# Design review of a nanobody against a CdiI immunity protein domain

The target is a CdiI immunity protein domain-containing protein.

Target sequence: MEKINISELDDLVKIYFGQDHDLIVNGIEIEPKIEAYIAASHKGQKHALIADIELFLEECDDLEKDFDARYEYDFGPELWGTTAGAFLSLVREKVSKALQDEDH

Starting nanobody, numbered sequentially rather than by an antibody scheme: QVQLVESGGGLVQPGGSLRLSCAASGSISSFKLVGWYRQAPGEQRESVASMLGNDYPLYADSVKGRFTISRDNAKNTVALQMNSLKPEDTAVYYCHAIRSSDGDVFHYWGQGTQVTVSS

Every structure here is predicted, and every verdict on binding is computed from those structures rather than measured.

Round 1. Ser100Lys replaces a serine in the binder's CDR3 loop that hydrogen-bonds to target Asp11. In the prediction, the variant looks like a far worse binder than the starting design, which remains the incumbent. No reliable bound arrangement emerges. Lysine could in principle pair with aspartate, but its length may be hard to accommodate here.

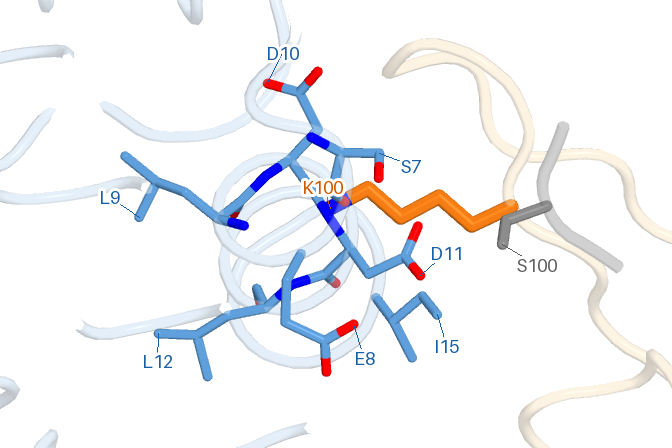
Ser100Lys overlaid on the starting pose near target Asp10, Asp11 and Ile15, with the old side chain gray, the new one orange and target residues blue. The close-ups each come from a single predicted structure, whose polar contacts are dashed; the text goes by what most predictions agree on, which may be fewer bonds.

Round 2. Pro57Thr changes a CDR2 residue with no consistent target contact. Incorporating it is predicted to boost affinity, and the variant becomes the incumbent. Thr57 makes no lasting contact either, but binder framework residue Arg45 gains salt bridges to target Asp20 and Asp22 and rests against target Leu23. The benefit seems indirect, perhaps because removing a rigid proline lets the binder settle differently.

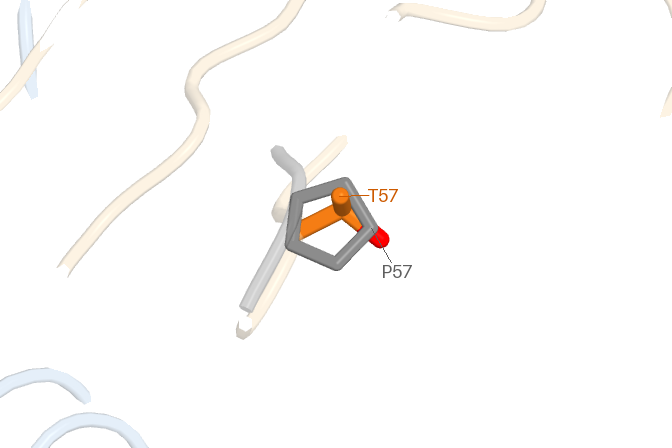
Pro57Thr, with no target residue near enough to draw.

Round 3. Leu52Trp enlarges a CDR2 side chain that lies against target Ala40. When it is introduced, the modelled complex is much weaker, so the incumbent stays. The tryptophan hydrogen-bonds to target Tyr16 and contacts Tyr16, Ile24, Val25 and Ala40. Meanwhile, binder Arg45 loses its bridge to target Asp22, and binder Ser47 its backbone bond to target Asn26. The ring may disturb the wider fit, though the contacts do not explain so large a drop.

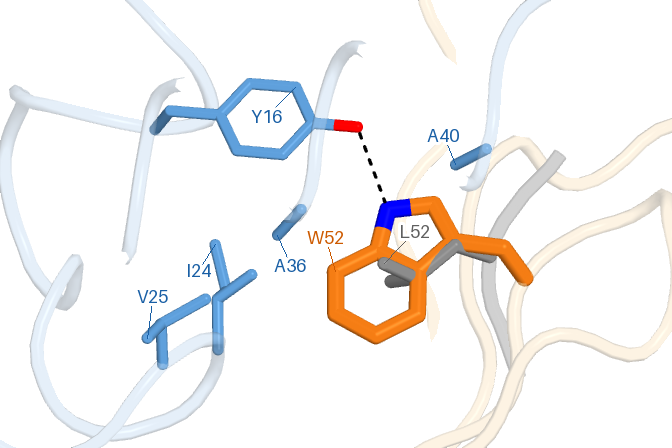
Leu52Trp beside target Tyr16, Ile24, Val25 and Ala40.

Round 4. Gly53Ser adds a side chain where CDR2 grazes target Ala40. After this replacement, the computed affinity is about the same, and the incumbent keeps glycine. Serine also only grazes Ala40, which suggests that its hydroxyl finds little to do. A new contact between binder His107 and target Asp20 brings no evident gain.

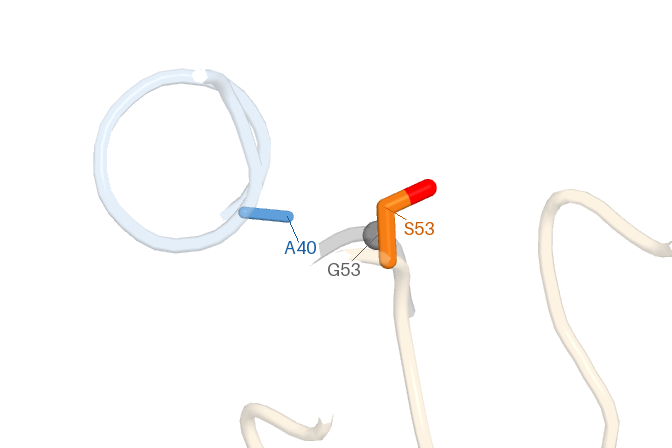
Gly53Ser next to target Ala40.

Round 5. Tyr56Asp replaces a CDR2 ring that covers target Ala39 and Ala40. In its presence, predicted binding appears diminished, and tyrosine stays. Aspartate only just reaches Ala39. A short, charged group is probably a poor substitute for a broad ring over these helical methyl groups.

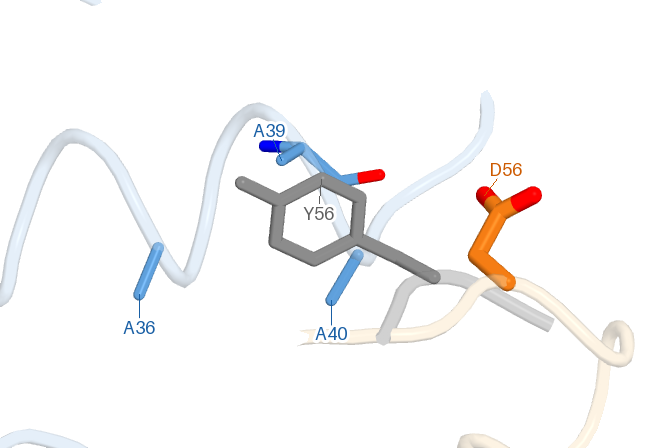
Tyr56Asp facing target Ala36, Ala39 and Ala40.

Round 6. Ser50Gly removes a CDR2 side chain that hydrogen-bonds to the backbone of target Ile24. The modelled variant looks like a worse binder than the incumbent and is dropped. Gly50 merely brushes target Leu23, and binder Arg45 loses both salt bridges and its Leu23 contact. Binder Leu33 and Tyr37 pick up contacts with target Asp20, apparently too little to offset the losses.

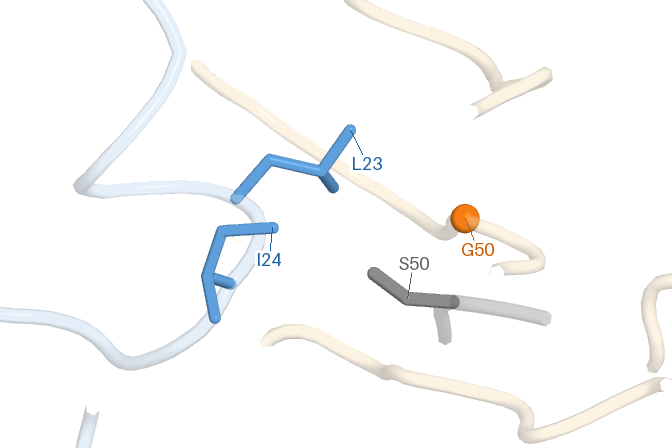
Ser50Gly near target Leu23 and Ile24.

Round 7. Leu58Ile moves the branch point of a CDR2 side chain resting on target Val25. Incorporating it is expected to leave affinity essentially unaltered, so leucine remains. Isoleucine lightly touches target Ile24, Val25 and Ala36, while binder Leu52 reaches target Tyr16. This looks like an even trade of hydrophobic contacts.

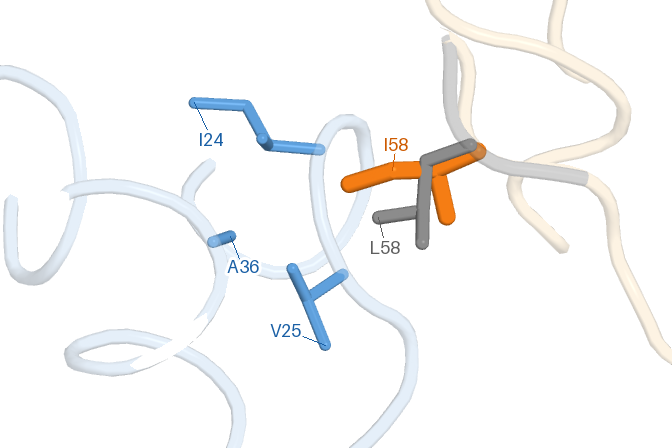
Leu58Ile with target Ile24, Val25 and Ala36.

Round 8. Leu52Trp+Ser101Glu changes the binder leucine on target Ala40 and a CDR3 serine with no stable target contact. When the pair is introduced, the predicted complex is far weaker, and neither replacement is kept. Trp52 lies against target Ile15, Tyr16, Ile24 and Ala40, while Glu101 finds no steady partner. Both salt bridges from binder Arg45 disappear, which may contribute. Since tryptophan alone fares similarly, the glutamate need not be to blame.

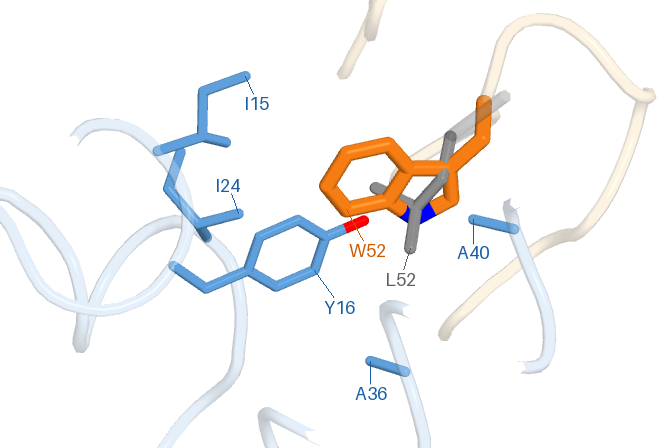
Leu52Trp among target Ile15, Tyr16, Ile24 and Ala40.

Round 9. His107Gln alters a CDR3 residue that skims target Gln19 and Asp20. After the replacement, predicted affinity is lower, and the incumbent stands. Glutamine hydrogen-bonds to Asp20, but binder Arg45 loses its hold on target Asp20, Asp22 and Leu23. The new bond and scattered gains elsewhere plausibly fail to repay the lost charge pairing.

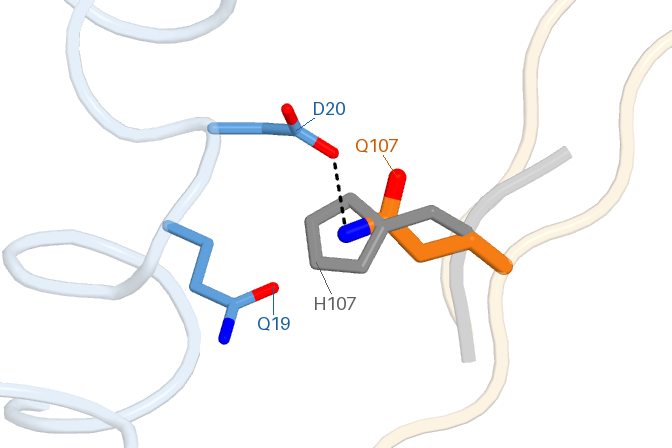
His107Gln alongside target Gln19 and Asp20.

Round 10. Tyr56Gln+His107Leu replaces the binder's ring over target Ala39 and Ala40 and its histidine near target Gln19 and Asp20. With both present, computed binding appears greatly diminished, and the pair is discarded. The binder's placement is too uncertain to read contacts from. Losing the ring may matter, but the two effects cannot be separated.

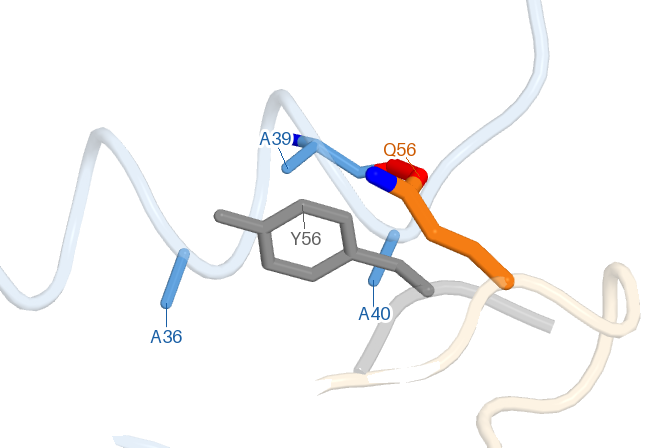
Tyr56Gln near target Ala36, Ala39 and Ala40.

Round 11. Lys32Pro+Tyr56Phe changes a CDR1 lysine that bridges to target Asp11 and touches target Ile15, and removes the hydroxyl from the ring over target Ala39 and Ala40. The variant is predicted to be a far worse binder than the incumbent and is set aside. No dependable complex emerges. Proline removes a charge and could distort CDR1, but neither replacement is tested alone.

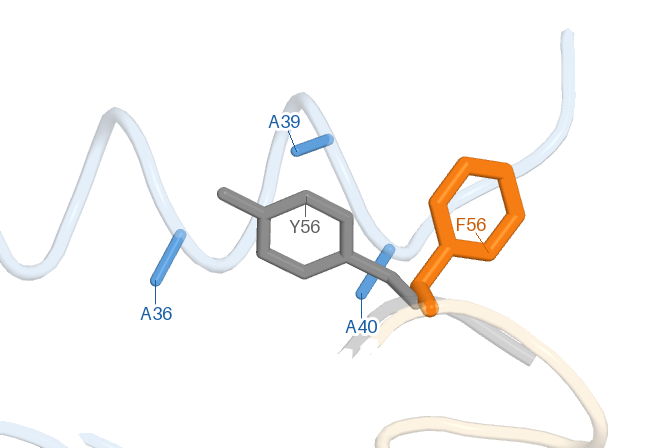
Tyr56Phe overlaid on the incumbent's pose by target Ala36, Ala39 and Ala40.

Round 12. Leu52Ile reshapes the binder side chain on target Ala40. Incorporating it makes no appreciable difference to predicted affinity, so it is not adopted. Isoleucine preserves the Ala40 contact, suggesting that either isomer serves. Binder His107 and Trp109 gain hydrogen bonds to target Asp20, while binder Asn54 stops leaning on Ala40.

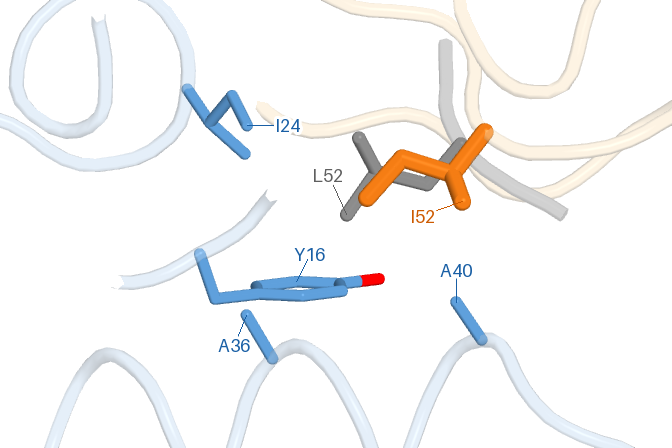
Leu52Ile beside target Tyr16, Ile24, Ala36 and Ala40.

Round 13. Ser50Lys puts a long, charged side chain where the binder's serine bonds to the backbone of target Ile24. When it is introduced, the computed complex is much weaker, and serine stays. Lysine presses against target Leu23 and Ile24 without that bond, and binder Arg45 loses both bridges. Together with the glycine result, this suggests that the site needs a small hydrogen-bonding group.

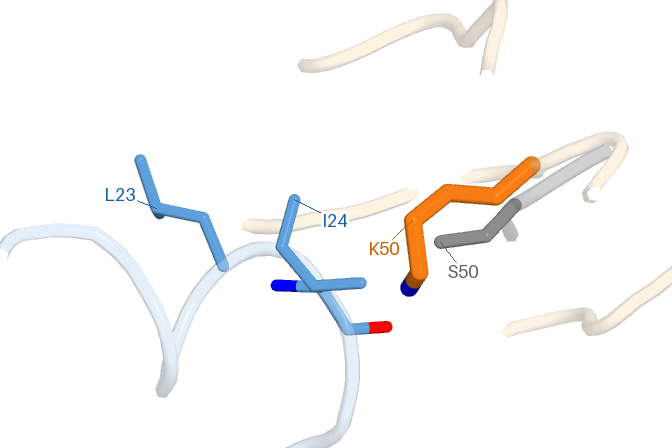
Ser50Lys next to target Leu23 and Ile24.

Round 14. Asp104Gln neutralizes a CDR3 residue in marginal contact with target Lys14. Afterwards, modelled affinity is about the same, leaving the incumbent in place. Glutamine has no persistent target contact, and binder Asn54 gains one with target His42. Despite the opposite charges, the aspartate probably draws little from Lys14.

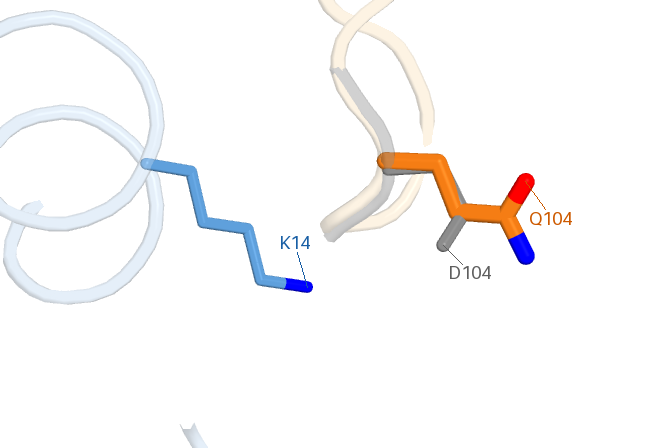
Asp104Gln with target Lys14.

Round 15. Ser100His puts a ring in place of the binder hydroxyl that bonds to target Asp11. In its presence, modelled binding appears diminished, and serine is retained. Histidine only brushes Asp11, and the hydrogen bond is gone. As with lysine, a larger side chain seems ill suited to this spacing.

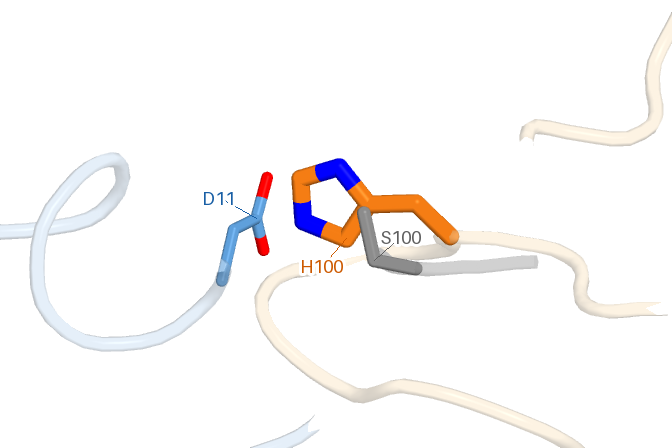
Ser100His facing target Asp11.

Round 16. Leu33Ile changes a CDR1 residue that sits against target Ile24. In the prediction, the variant looks like neither a better nor a worse binder than the incumbent, which stays. Isoleucine touches target Ile15 as well as Ile24, but binder Arg45 lets go of target Asp22 and Leu23, and binder Ser47 of target Asn26. Gains and losses may cancel.

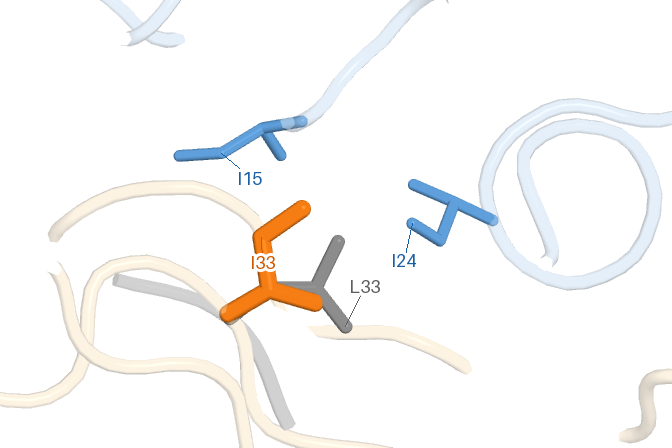
Leu33Ile near target Ile15 and Ile24.

Round 17. Leu52Trp+Asp55Gly changes the binder leucine on target Ala40 and a nearby CDR2 aspartate with no regular target contact. Incorporating both is predicted to boost affinity, making this the incumbent. Trp52 hydrogen-bonds to target Tyr16 and nestles against Tyr16, Ile24 and Ala40, and this time binder Arg45 keeps both bridges. Gly55 has no steady contact, yet it is the only difference from round 3. Its flexibility, or the removal of a charge, may let the loop seat the tryptophan. Glycine alone is untested.

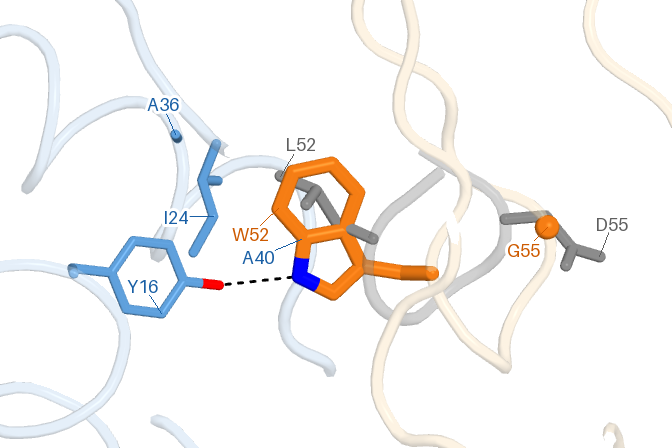
Leu52Trp+Asp55Gly with target Tyr16, Ile24, Ala36 and Ala40.

Round 18. Tyr56Arg exchanges the binder's ring over target Ala39 and Ala40 for a flexible, positive side chain. When it is introduced, the predicted complex is far weaker, so tyrosine remains. Arginine still touches Ala40 but trades packing against Ala39 for a hydrogen bond to its backbone. With both charges faring poorly here, the patch seems to prefer a flat, largely nonpolar partner.

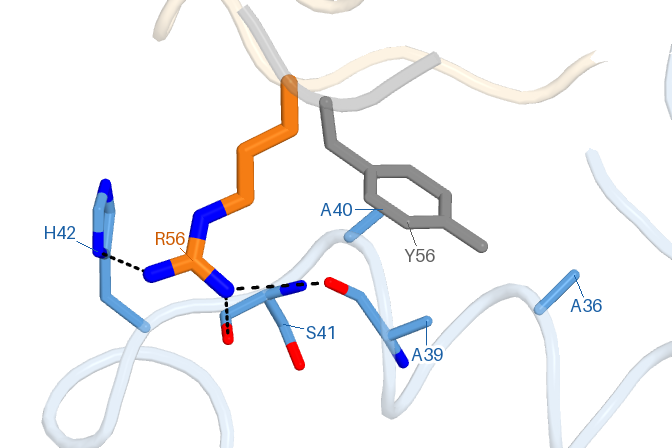
Tyr56Arg alongside target Ala39, Ala40, Ser41 and His42.

Round 19. Lys32Tyr replaces the CDR1 lysine that pairs with target Asp11 and leans on target Ile15. After the replacement, computed affinity is higher, and the variant becomes the incumbent. Tyrosine gives up the salt bridge, keeps the Ile15 contact, and both packs against and hydrogen-bonds to target Tyr16. Covering this nonpolar surface is probably worth more than the lost ion pair.

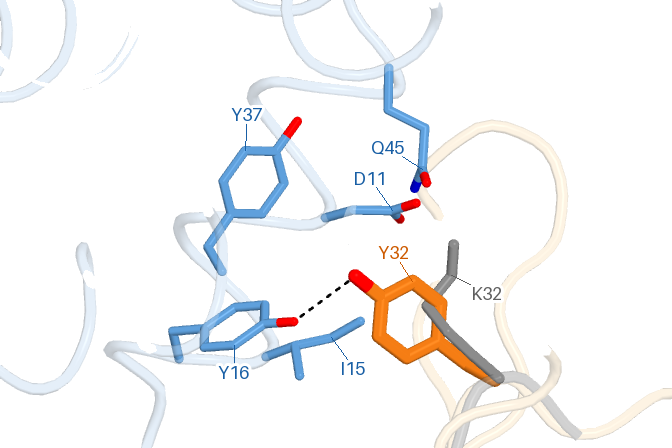
Lys32Tyr beside target Asp11, Ile15 and Tyr16.

The best design overall carries Lys32Tyr+Leu52Trp+Asp55Gly+Pro57Thr and is predicted to bind far better than the starting nanobody, with a confidently modelled interface.

Final sequence: QVQLVESGGGLVQPGGSLRLSCAASGSISSFYLVGWYRQAPGEQRESVASMWGNGYTLYADSVKGRFTISRDNAKNTVALQMNSLKPEDTAVYYCHAIRSSDGDVFHYWGQGTQVTVSS

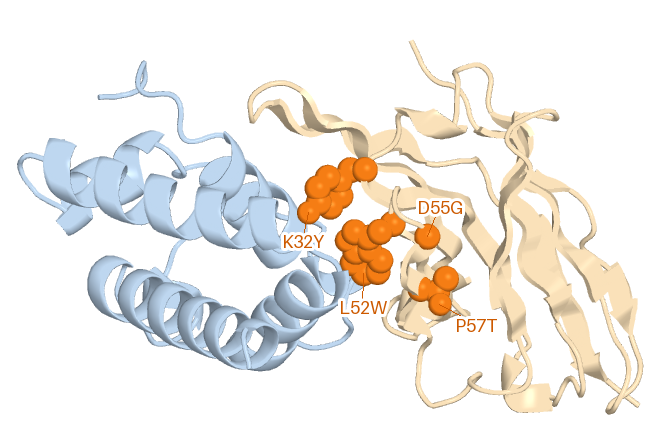
The whole final complex, with the target pale blue, the binder pale orange and side chains that differ from the start as orange spheres.

The predictions favor a binder that covers the target's hydrophobic surface around Ile15, Tyr16, Leu23 and Ile24. Aromatics that can also hydrogen-bond suit binder positions 32 and 52, where both engage target Tyr16, although Trp52 pays off only alongside Gly55. Binder Leu33, Ile98 and Val105 supply aliphatic packing, while binder Tyr37, Ser47, His96 and Trp109 surround target Leu23. Position 56 does best with its tyrosine over target Ala39 and Ala40.

Among polar contacts, the models favor small serines at binder positions 50 and 100, bonding to the target's Ile24 backbone and Asp11 respectively. They also favor binder Arg45 bridging target Asp20 and Asp22, an arrangement that appears with Thr57. The things to avoid are larger side chains at 50 or 100, glycine at 50, a charge at 56, glutamine at 107, and new local contacts that come at the cost of both Arg45 salt bridges.